# Side-chain requirements of a minibinder against a Cyanophyceae lipoprotein

The site on this Cyanophyceae lipoprotein posed a problem of mixed chemistry. Its helices presented leucine, isoleucine and alanine among lysine, arginine and aspartate, so a binder had to cover nonpolar surface without stranding charges away from water.

Target sequence: MWCKYSFITSVSLSLALLVTGCENKTSQCQRLIQVVNEGNALIDQNKGKQAITSLQLSKDLEAIDTALEELKLADPKLKEYQSRFQKVFDNLSQAIAKAAKALAAAKTAEASPTGREKIKKARTEIDTALTAAAKTAGKESDTLMNDLNKHCSQSE

Starting minibinder, 68 residues: EEEEEEEEEEWVEWLLEFTRDMFEDFRELMKEVKDDNDDDDGGNSFASKILLLALQFLAEAIKSILSS

Structure prediction before any mutation:
Amino acid sequence: MWCKYSFITSVSLSLALLVTGCENKTSQCQRLIQVVNEGNALIDQNKGKQAITSLQLSKDLEAIDTALEELKLADPKLKEYQSRFQKVFDNLSQAIAKAAKALAAAKTAEASPTGREKIKKARTEIDTALTAAAKTAGKESDTLMNDLNKHCSQSE
Amino acid sequence: EEEEEEEEEEWVEWLLEFTRDMFEDFRELMKEVKDDNDDDDGGNSFASKILLLALQFLAEAIKSILSS
Repeated sequence: MWCKYSFITSVSLSLALLVTGCENKTSQCQRLIQVVNEGNALIDQNKGKQAITSLQLSKDLEAIDTALEELKLADPKLKEYQSRFQKVFDNLSQAIAKAAKALAAAKTAEASPTGREKIKKARTEIDTALTAAAKTAGKESDTLMNDLNKHCSQSE
Repeated sequence: EEEEEEEEEEWVEWLLEFTRDMFEDFRELMKEVKDDNDDDDGGNSFASKILLLALQFLAEAIKSILSS
């Protein structure tokens, strides 16, 4: 409330800078948590129960990155979490795109020694891309979500 | 020709064995990710969900090949 009123009255730049830090931490928390929860839900295979196309999933994760980028956060910890979540979803989007390419190549395999090698190669590429994403972005996201919830619970 | 039919049967057997080994490898990897600390958390960690997605991609490829 106070911060919005100050912007309307055209206070000095130095006063505006001092007041801009008074945006409610709870409101900032709710905005960040909502976007992160939407991103995490995209990966929740138990809720969808249908194959997710790699193009659609990668596109939706890019939209989460955009939504995170557009958040205006003043709290230093929330800014840190925002940046780390952007890396999480960007890494995952890229890994899914790589896995989608490998999947498409595997579908062209024929009944031959060359076809066997295509399938082995595709497995290696999918394993590498998505296992690495799970061990890095997936583990990081779990840690970040715990830290975010703890930080936001302590706002009072 | 009979020689071509034998090669296709060997191809299908190879695919089925490859798929079985792949599922067992992923099952062991899922146990490893799940059992890293304690197991009071559900198996719904974000890392576990990403590994399930990898398995779904591979299963789709194999089903597509077998249906061709």

All structures and changes in binding were computed, and none was measured. Each trial altered the working design, the best obtained so far. Mutated residues belong to the binder, and the residues they touched belong to the target.

## Phe57→Leu and Ser64→Asn

On the binder's second helix, Phe57 lay against Ser54 and Ala99, and Ser64 against Lys107. The mutations left the predicted hold about as it was. Leu57 met Leu103, Asn64 only grazed Lys107, and binder Glu60 lost its salt bridge to that lysine, suggesting the bridge was dispensable.

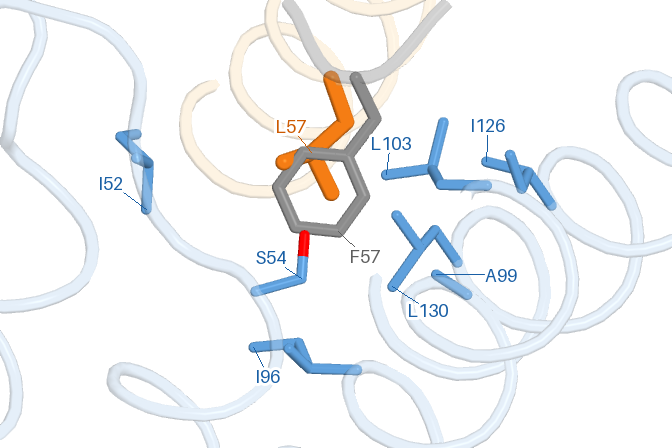
Phe57→Leu near target Ala99 and Leu103, with the old side chain gray, the new orange and target residues blue. Throughout, dashed lines are the polar contacts of just the one model drawn; the text goes by what most predictions agree on, which may be fewer bonds.

## Leu58→Val and Ala61→Val

Leu58 touched Arg123 and Ile126, while Ala61 brushed Leu103, Ala106 and Lys107. Modelled binding was essentially unaffected. Val58 kept both partners and Val61 settled against Leu103 and Ala106, but the Glu60 bridge again disappeared.

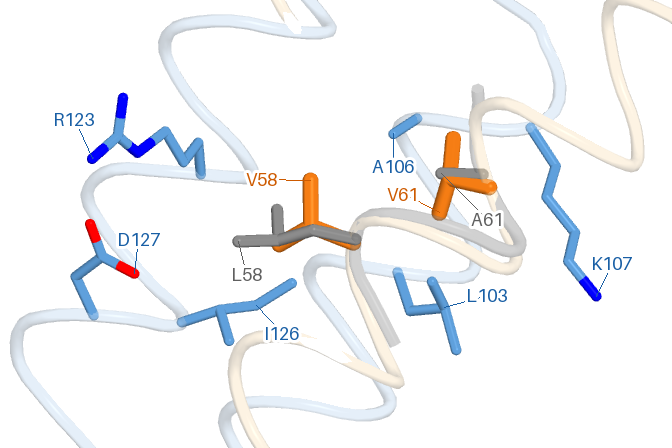
Leu58→Val and Ala61→Val near target Leu103, Ala106, Arg123 and Ile126.

## Trp11→Phe and Met22→Ile

On the first helix, Trp11 covered Glu110, Ala111, Gly115, Arg116 and Ile119, and Met22 touched Arg123. In this variant, the predicted interaction was preserved. Of these partners only Gly115 was lost, so the smaller ring apparently sufficed.

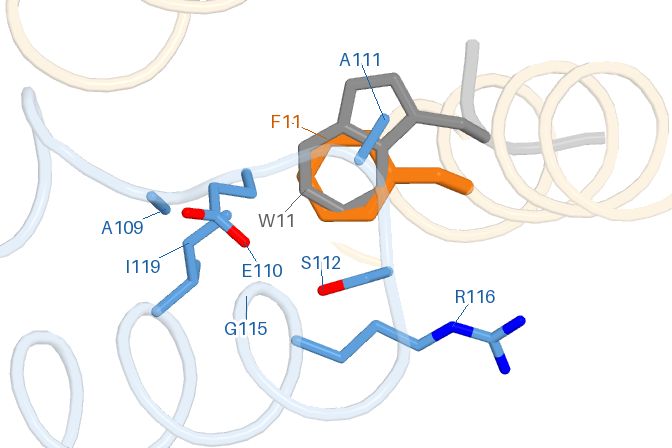
Trp11→Phe near target Ala111, Arg116 and Ile119.

## Ala47→Glu and Ala61→Ser

Early in the second helix, Ala47 rested on Ala134 and Gly138; farther along, Ala61 made only glancing contacts. The variant was computed to bind about as tightly as the working design. Glu47 added Lys139 and a backbone hydrogen bond to Asp142, perhaps offset by repulsion between the two carboxylates. Ser61 remained marginal.

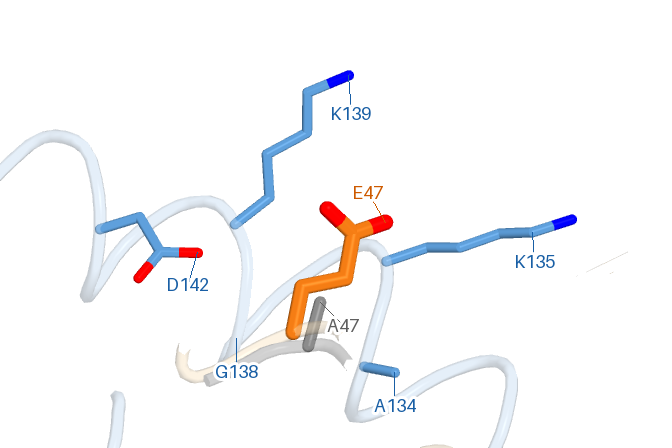
Ala47→Glu near target Lys139 and Asp142.

## Glu8→Gln and Phe46→Met

Glu8 had no steady partner, whereas Phe46 touched Asn40, Ile43, Leu92, Gly138 and Ser141 and made a backbone hydrogen bond to Asp142. The predicted verdict was favorable, and both mutations were carried forward. Gln8 grazed Ala111, and Met46 kept every partner except Leu92. Flexible methionine may have fitted better, or removing a charge from the acidic N-terminus may have helped; the contacts did not decide.

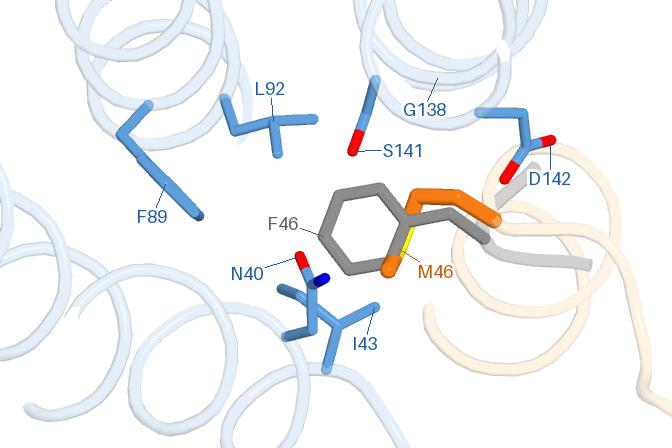
Phe46→Met near target Asn40, Ile43, Leu92 and Ser141.

## Phe18→Tyr, Asp25→Glu and Leu58→Phe

Phe18 lay across Ile119, Lys120 and Arg123, Asp25 formed a salt bridge with Arg123, and Leu58 touched Arg123 and Ile126. The computed comparison with the working design was roughly a tie. Tyr18 and Glu25 reproduced the old contacts, as suits conservative replacements, while Phe58 traded Ile126 for Ile119.

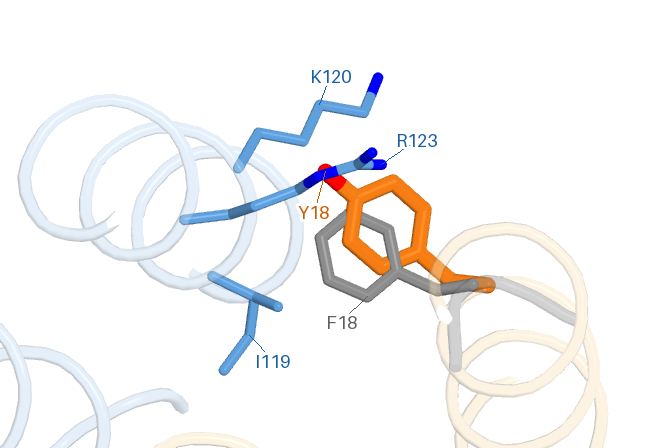
Phe18→Tyr near target Ile119, Lys120 and Arg123.

## Trp11→Phe and Lys49→Asn

Trp11 occupied its patch around Arg116, and Lys49 formed a salt bridge with Asp44. The mutations left the modelled hold much as before. Phe11 kept most contacts, and Asn49 hydrogen-bonded to Asp44 and Lys47, plausibly compensating for the bridge.

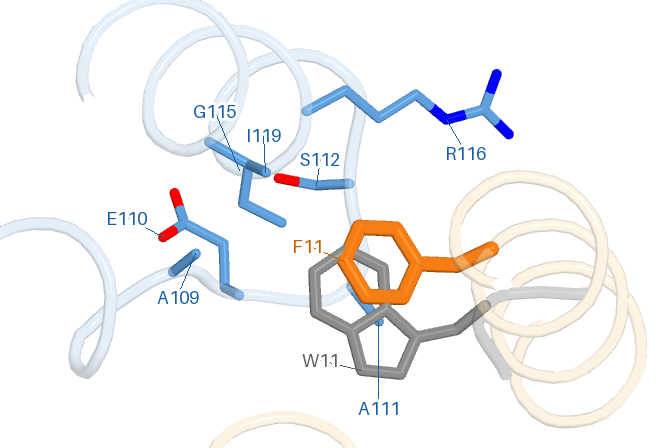
Trp11→Phe beside target Glu110, Ala111 and Arg116.

## Trp11→Phe, Met22→Ile and Lys49→Leu

Here Trp11 and Met22, beside Arg116 and Arg123 respectively, changed along with the lysine paired to Asp44. Predicted binding was diminished. Leu49 still touched Asp44 but offered neither charge nor a hydrogen bond. Since the other two mutations had been tolerated together, leucine against a carboxylate was the likeliest cause.

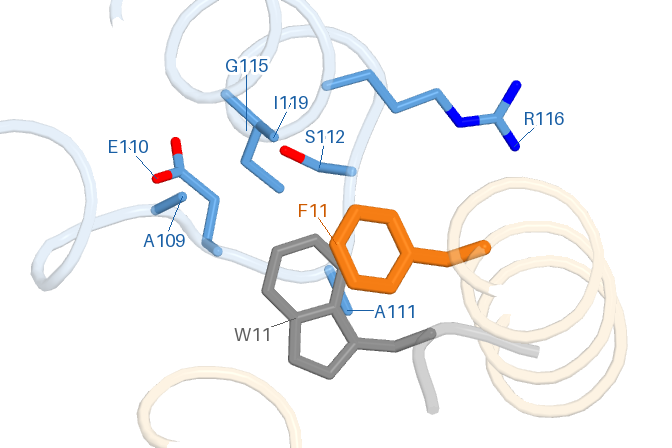
Trp11→Phe beside target Gly115, Arg116 and Ile119.

## Gln8→Arg and Leu51→Ala

Gln8 skimmed Ala111, and Leu51 lay against Thr131 and Ala134. In this variant, the computed interaction was weakened. Arg8 found no steady partner and Ala51 scarcely reached Ala134, pointing to lost nonpolar contact, although the mutations were not separated.

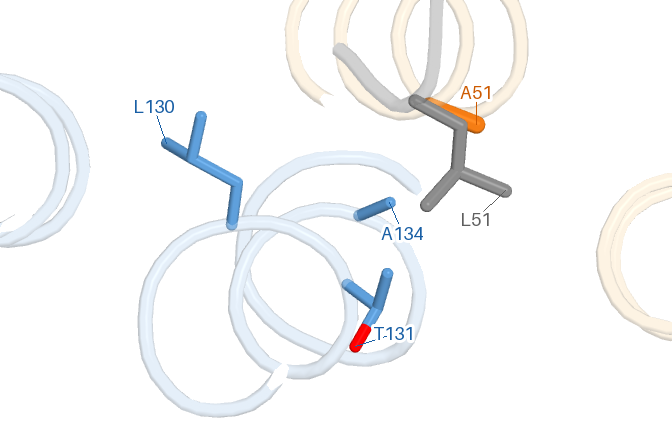
Leu51→Ala near target Leu130, Thr131 and Ala134.

## Leu29→Ala and Ser64→Pro

Leu29, on the first helix, touched Thr131, and Ser64 touched Lys107. The variant was predicted to bind less tightly than the working design. Ala29 lost contact, while Pro64 stayed against Lys107. Either the truncation or proline's disruption of helical hydrogen bonding could have been responsible.

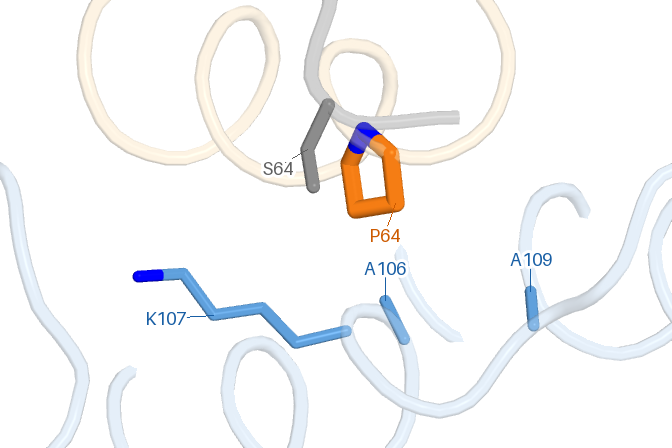
Ser64→Pro near target Lys107, with the old binder superimposed on the new pose.

## Val33→Phe and Ala61→Leu

Val33, on the first helix, had no steady contact, and Ala61 only brushed Leu103 and Lys107. The modelled verdict was favorable, and both mutations entered the working design. Phe33 reached Ala134 and Lys135, Leu61 spanned Leu103 and Arg123, and binder Phe57 gained Ala100 and Ile126. One or both larger side chains probably filled vacant space.

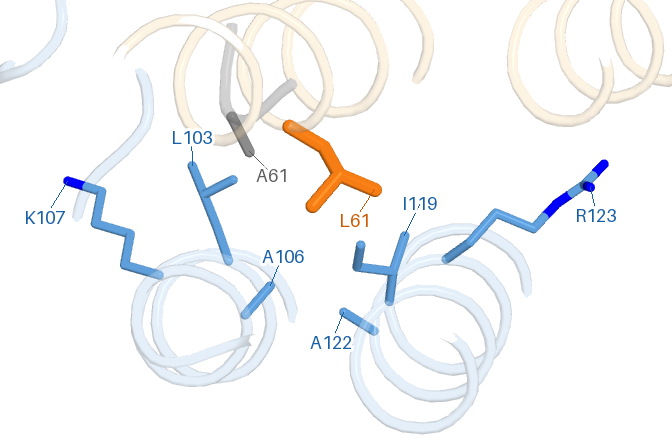
Ala61→Leu near target Leu103 and Arg123.

## Trp11→Val, Met22→Ala and Met46→Thr

Trp11 covered the Arg116 patch, Met22 touched Arg123, and Met46 lay against Asn40, Ile43, Gly138 and Ser141. The predicted advantage went to the working design by a wide margin. Val11 merely grazed Arg116 and Thr46 lost Asn40 and Ile43, though Ala22 still met Arg123. Stripping bulk from both ends of the interface likely explained the loss.

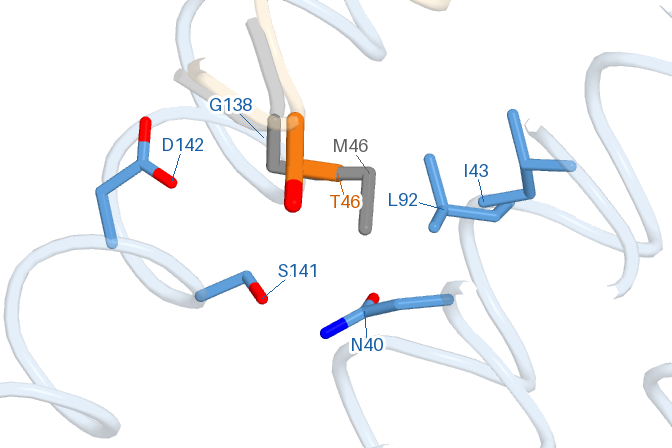
Met46→Thr near target Asn40, Ile43 and Ser141.

## Phe18→Met, Lys49→Gln and Phe57→Ile

Phe18 touched Ile119, Lys120 and Arg123, Lys49 paired with Asp44, and Phe57 now contacted Thr53, Ala99, Ala100, Leu103, Ile126 and Leu130. The mutations left the computed hold looser. Met18 lost Lys120, Gln49 lacked the salt bridge, and Ile57 retained only Leu103 and Ile126. Any of these losses could have contributed.

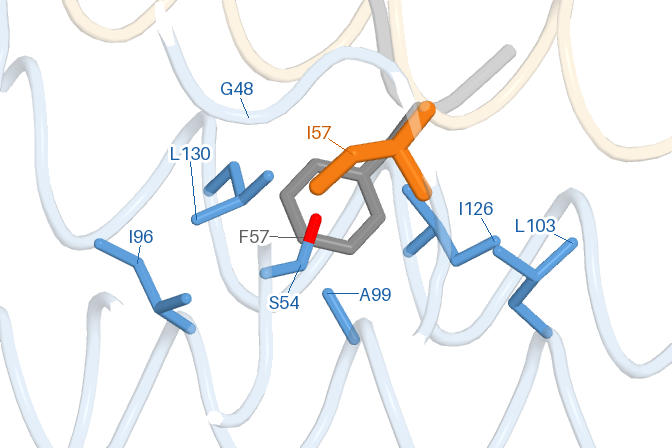
Phe57→Ile near target Ala99, Leu103 and Ile126.

## Trp11→Phe, Phe57→Ile and Glu60→Gln

Here Trp11, by Arg116, and Phe57, in its largely nonpolar hollow, changed with Glu60, which leaned on Leu103. Predicted binding was little affected. Phe11 kept Ala111, Arg116 and Ile119, Gln60 skimmed Leu103, and Ile57 again held only two partners. The preceding loss therefore probably involved position 18 or 49.

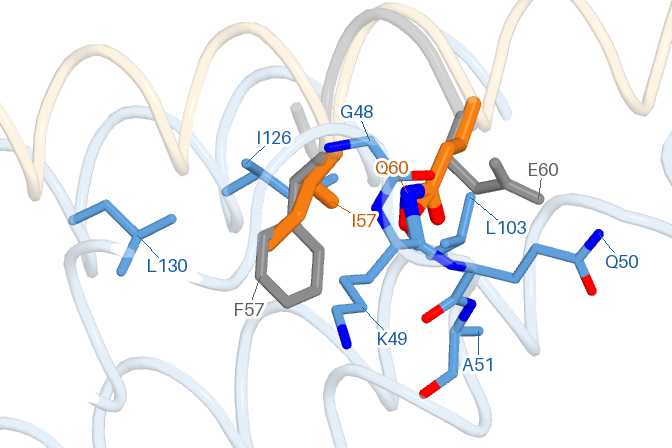
Phe57→Ile and Glu60→Gln near target Leu103, Ile126 and Leu130.

## Glu10→Thr, Phe18→Met and Glu60→Arg

Glu10 brushed Arg116, Phe18 covered Lys120 and its neighbors, and Glu60 touched Leu103. In this variant, the modelled interaction was greatly weakened, despite new hydrogen bonds from Thr10 to Arg116 and from Arg60 to Ser54. Met18 again lost Lys120, and binder Phe57 and Ser64 lost Leu103 and Lys107 respectively. The missing ring or disturbance by arginine may have mattered, but the contacts did not explain so large a drop.

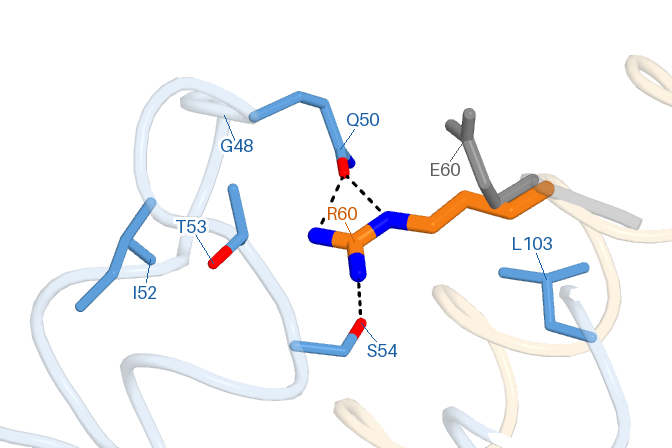
Glu60→Arg near target Ser54 and Leu103.

## Trp11→Phe, Ala47→Val and Ala54→Lys

Trp11 lay by Arg116, Ala47 touched Gly138, and Ala54, midway along the second helix, touched Leu130. The computed verdict was favorable, and all three mutations were kept. Val47 added Ala134, Lys139 and a backbone hydrogen bond to Asp142. Lys54 retained Leu130 while forming a salt bridge with Asp127 and a hydrogen bond to Thr131. Because Phe11 gained no partners and had accompanied no earlier improvement, the benefit probably arose at position 47, 54 or both.

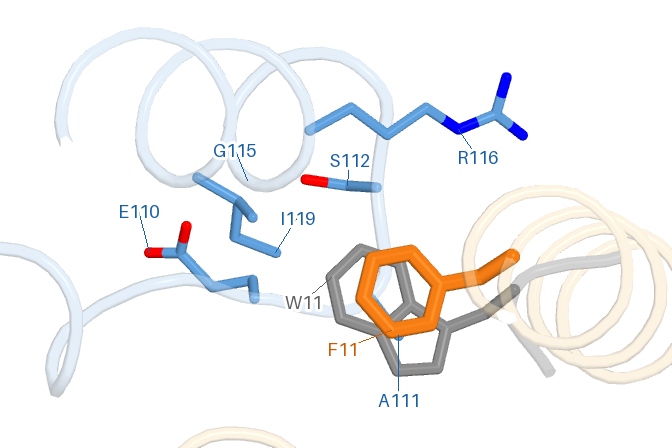
Trp11→Phe alongside target Ala111, Arg116 and Ile119.

## Phe57→Ile and Ser67→Ala

Phe57 filled its hollow around Leu103 and Ile126, while Ser67, near the C-terminus, had no steady partner. The predicted comparison was about a tie. Ile57 kept only Ile126 and Ala67 stayed clear of the target; the contacts did not explain this tolerance.

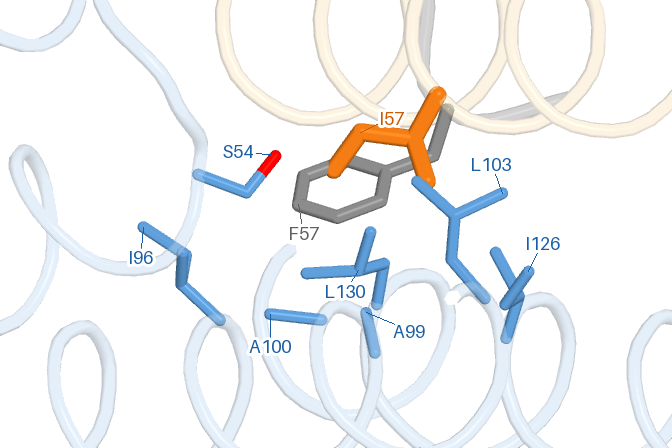
Phe57→Ile beside target Ala100, Leu103 and Ile126.

## The accumulated mutations

The best design combined Glu8→Gln, Trp11→Phe, Val33→Phe, Phe46→Met, Ala47→Val, Ala54→Lys and Ala61→Leu. It was predicted to bind far better than the starting design, with a confidently modelled interface.

Final sequence: EEEEEEEQEEFVEWLLEFTRDMFEDFRELMKEFKDDNDDDDGGNSMVSKILLLKLQFLAELIKSILSS

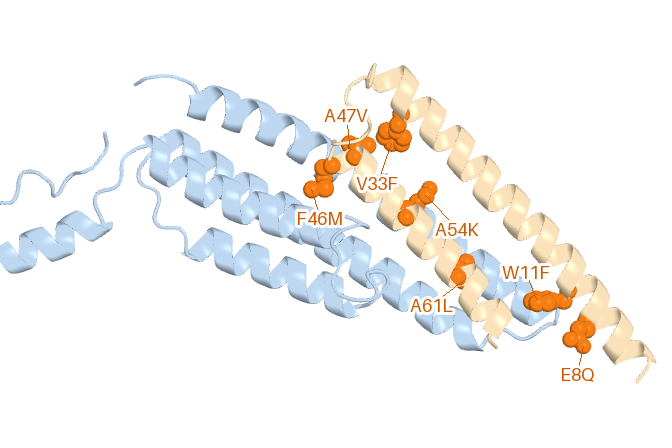
The final complex, with the target pale blue, the binder pale orange and side chains differing from the start as orange spheres.

The predictions favored substantial nonpolar side chains along both binder helices, although mutations always came in groups and individual roles remained inferences. On the first helix, this meant aromatic rings at positions 11 and 18, flanking the unvaried Trp14 against target Arg116 to Arg123, and phenylalanine at 33. On the second, it meant methionine at 46, valine at 47 and leucine at 51 and 61, while position 57 accepted phenylalanine, leucine or isoleucine. Near the target's aspartates, the predictions favored polar partners: lysine at 54 for Asp127, and lysine or asparagine at 49 near Asp44. They disfavored variants that sharply shortened contacting nonpolar residues, replaced the ring at 18 with methionine, set leucine against Asp44 or put proline into the second helix.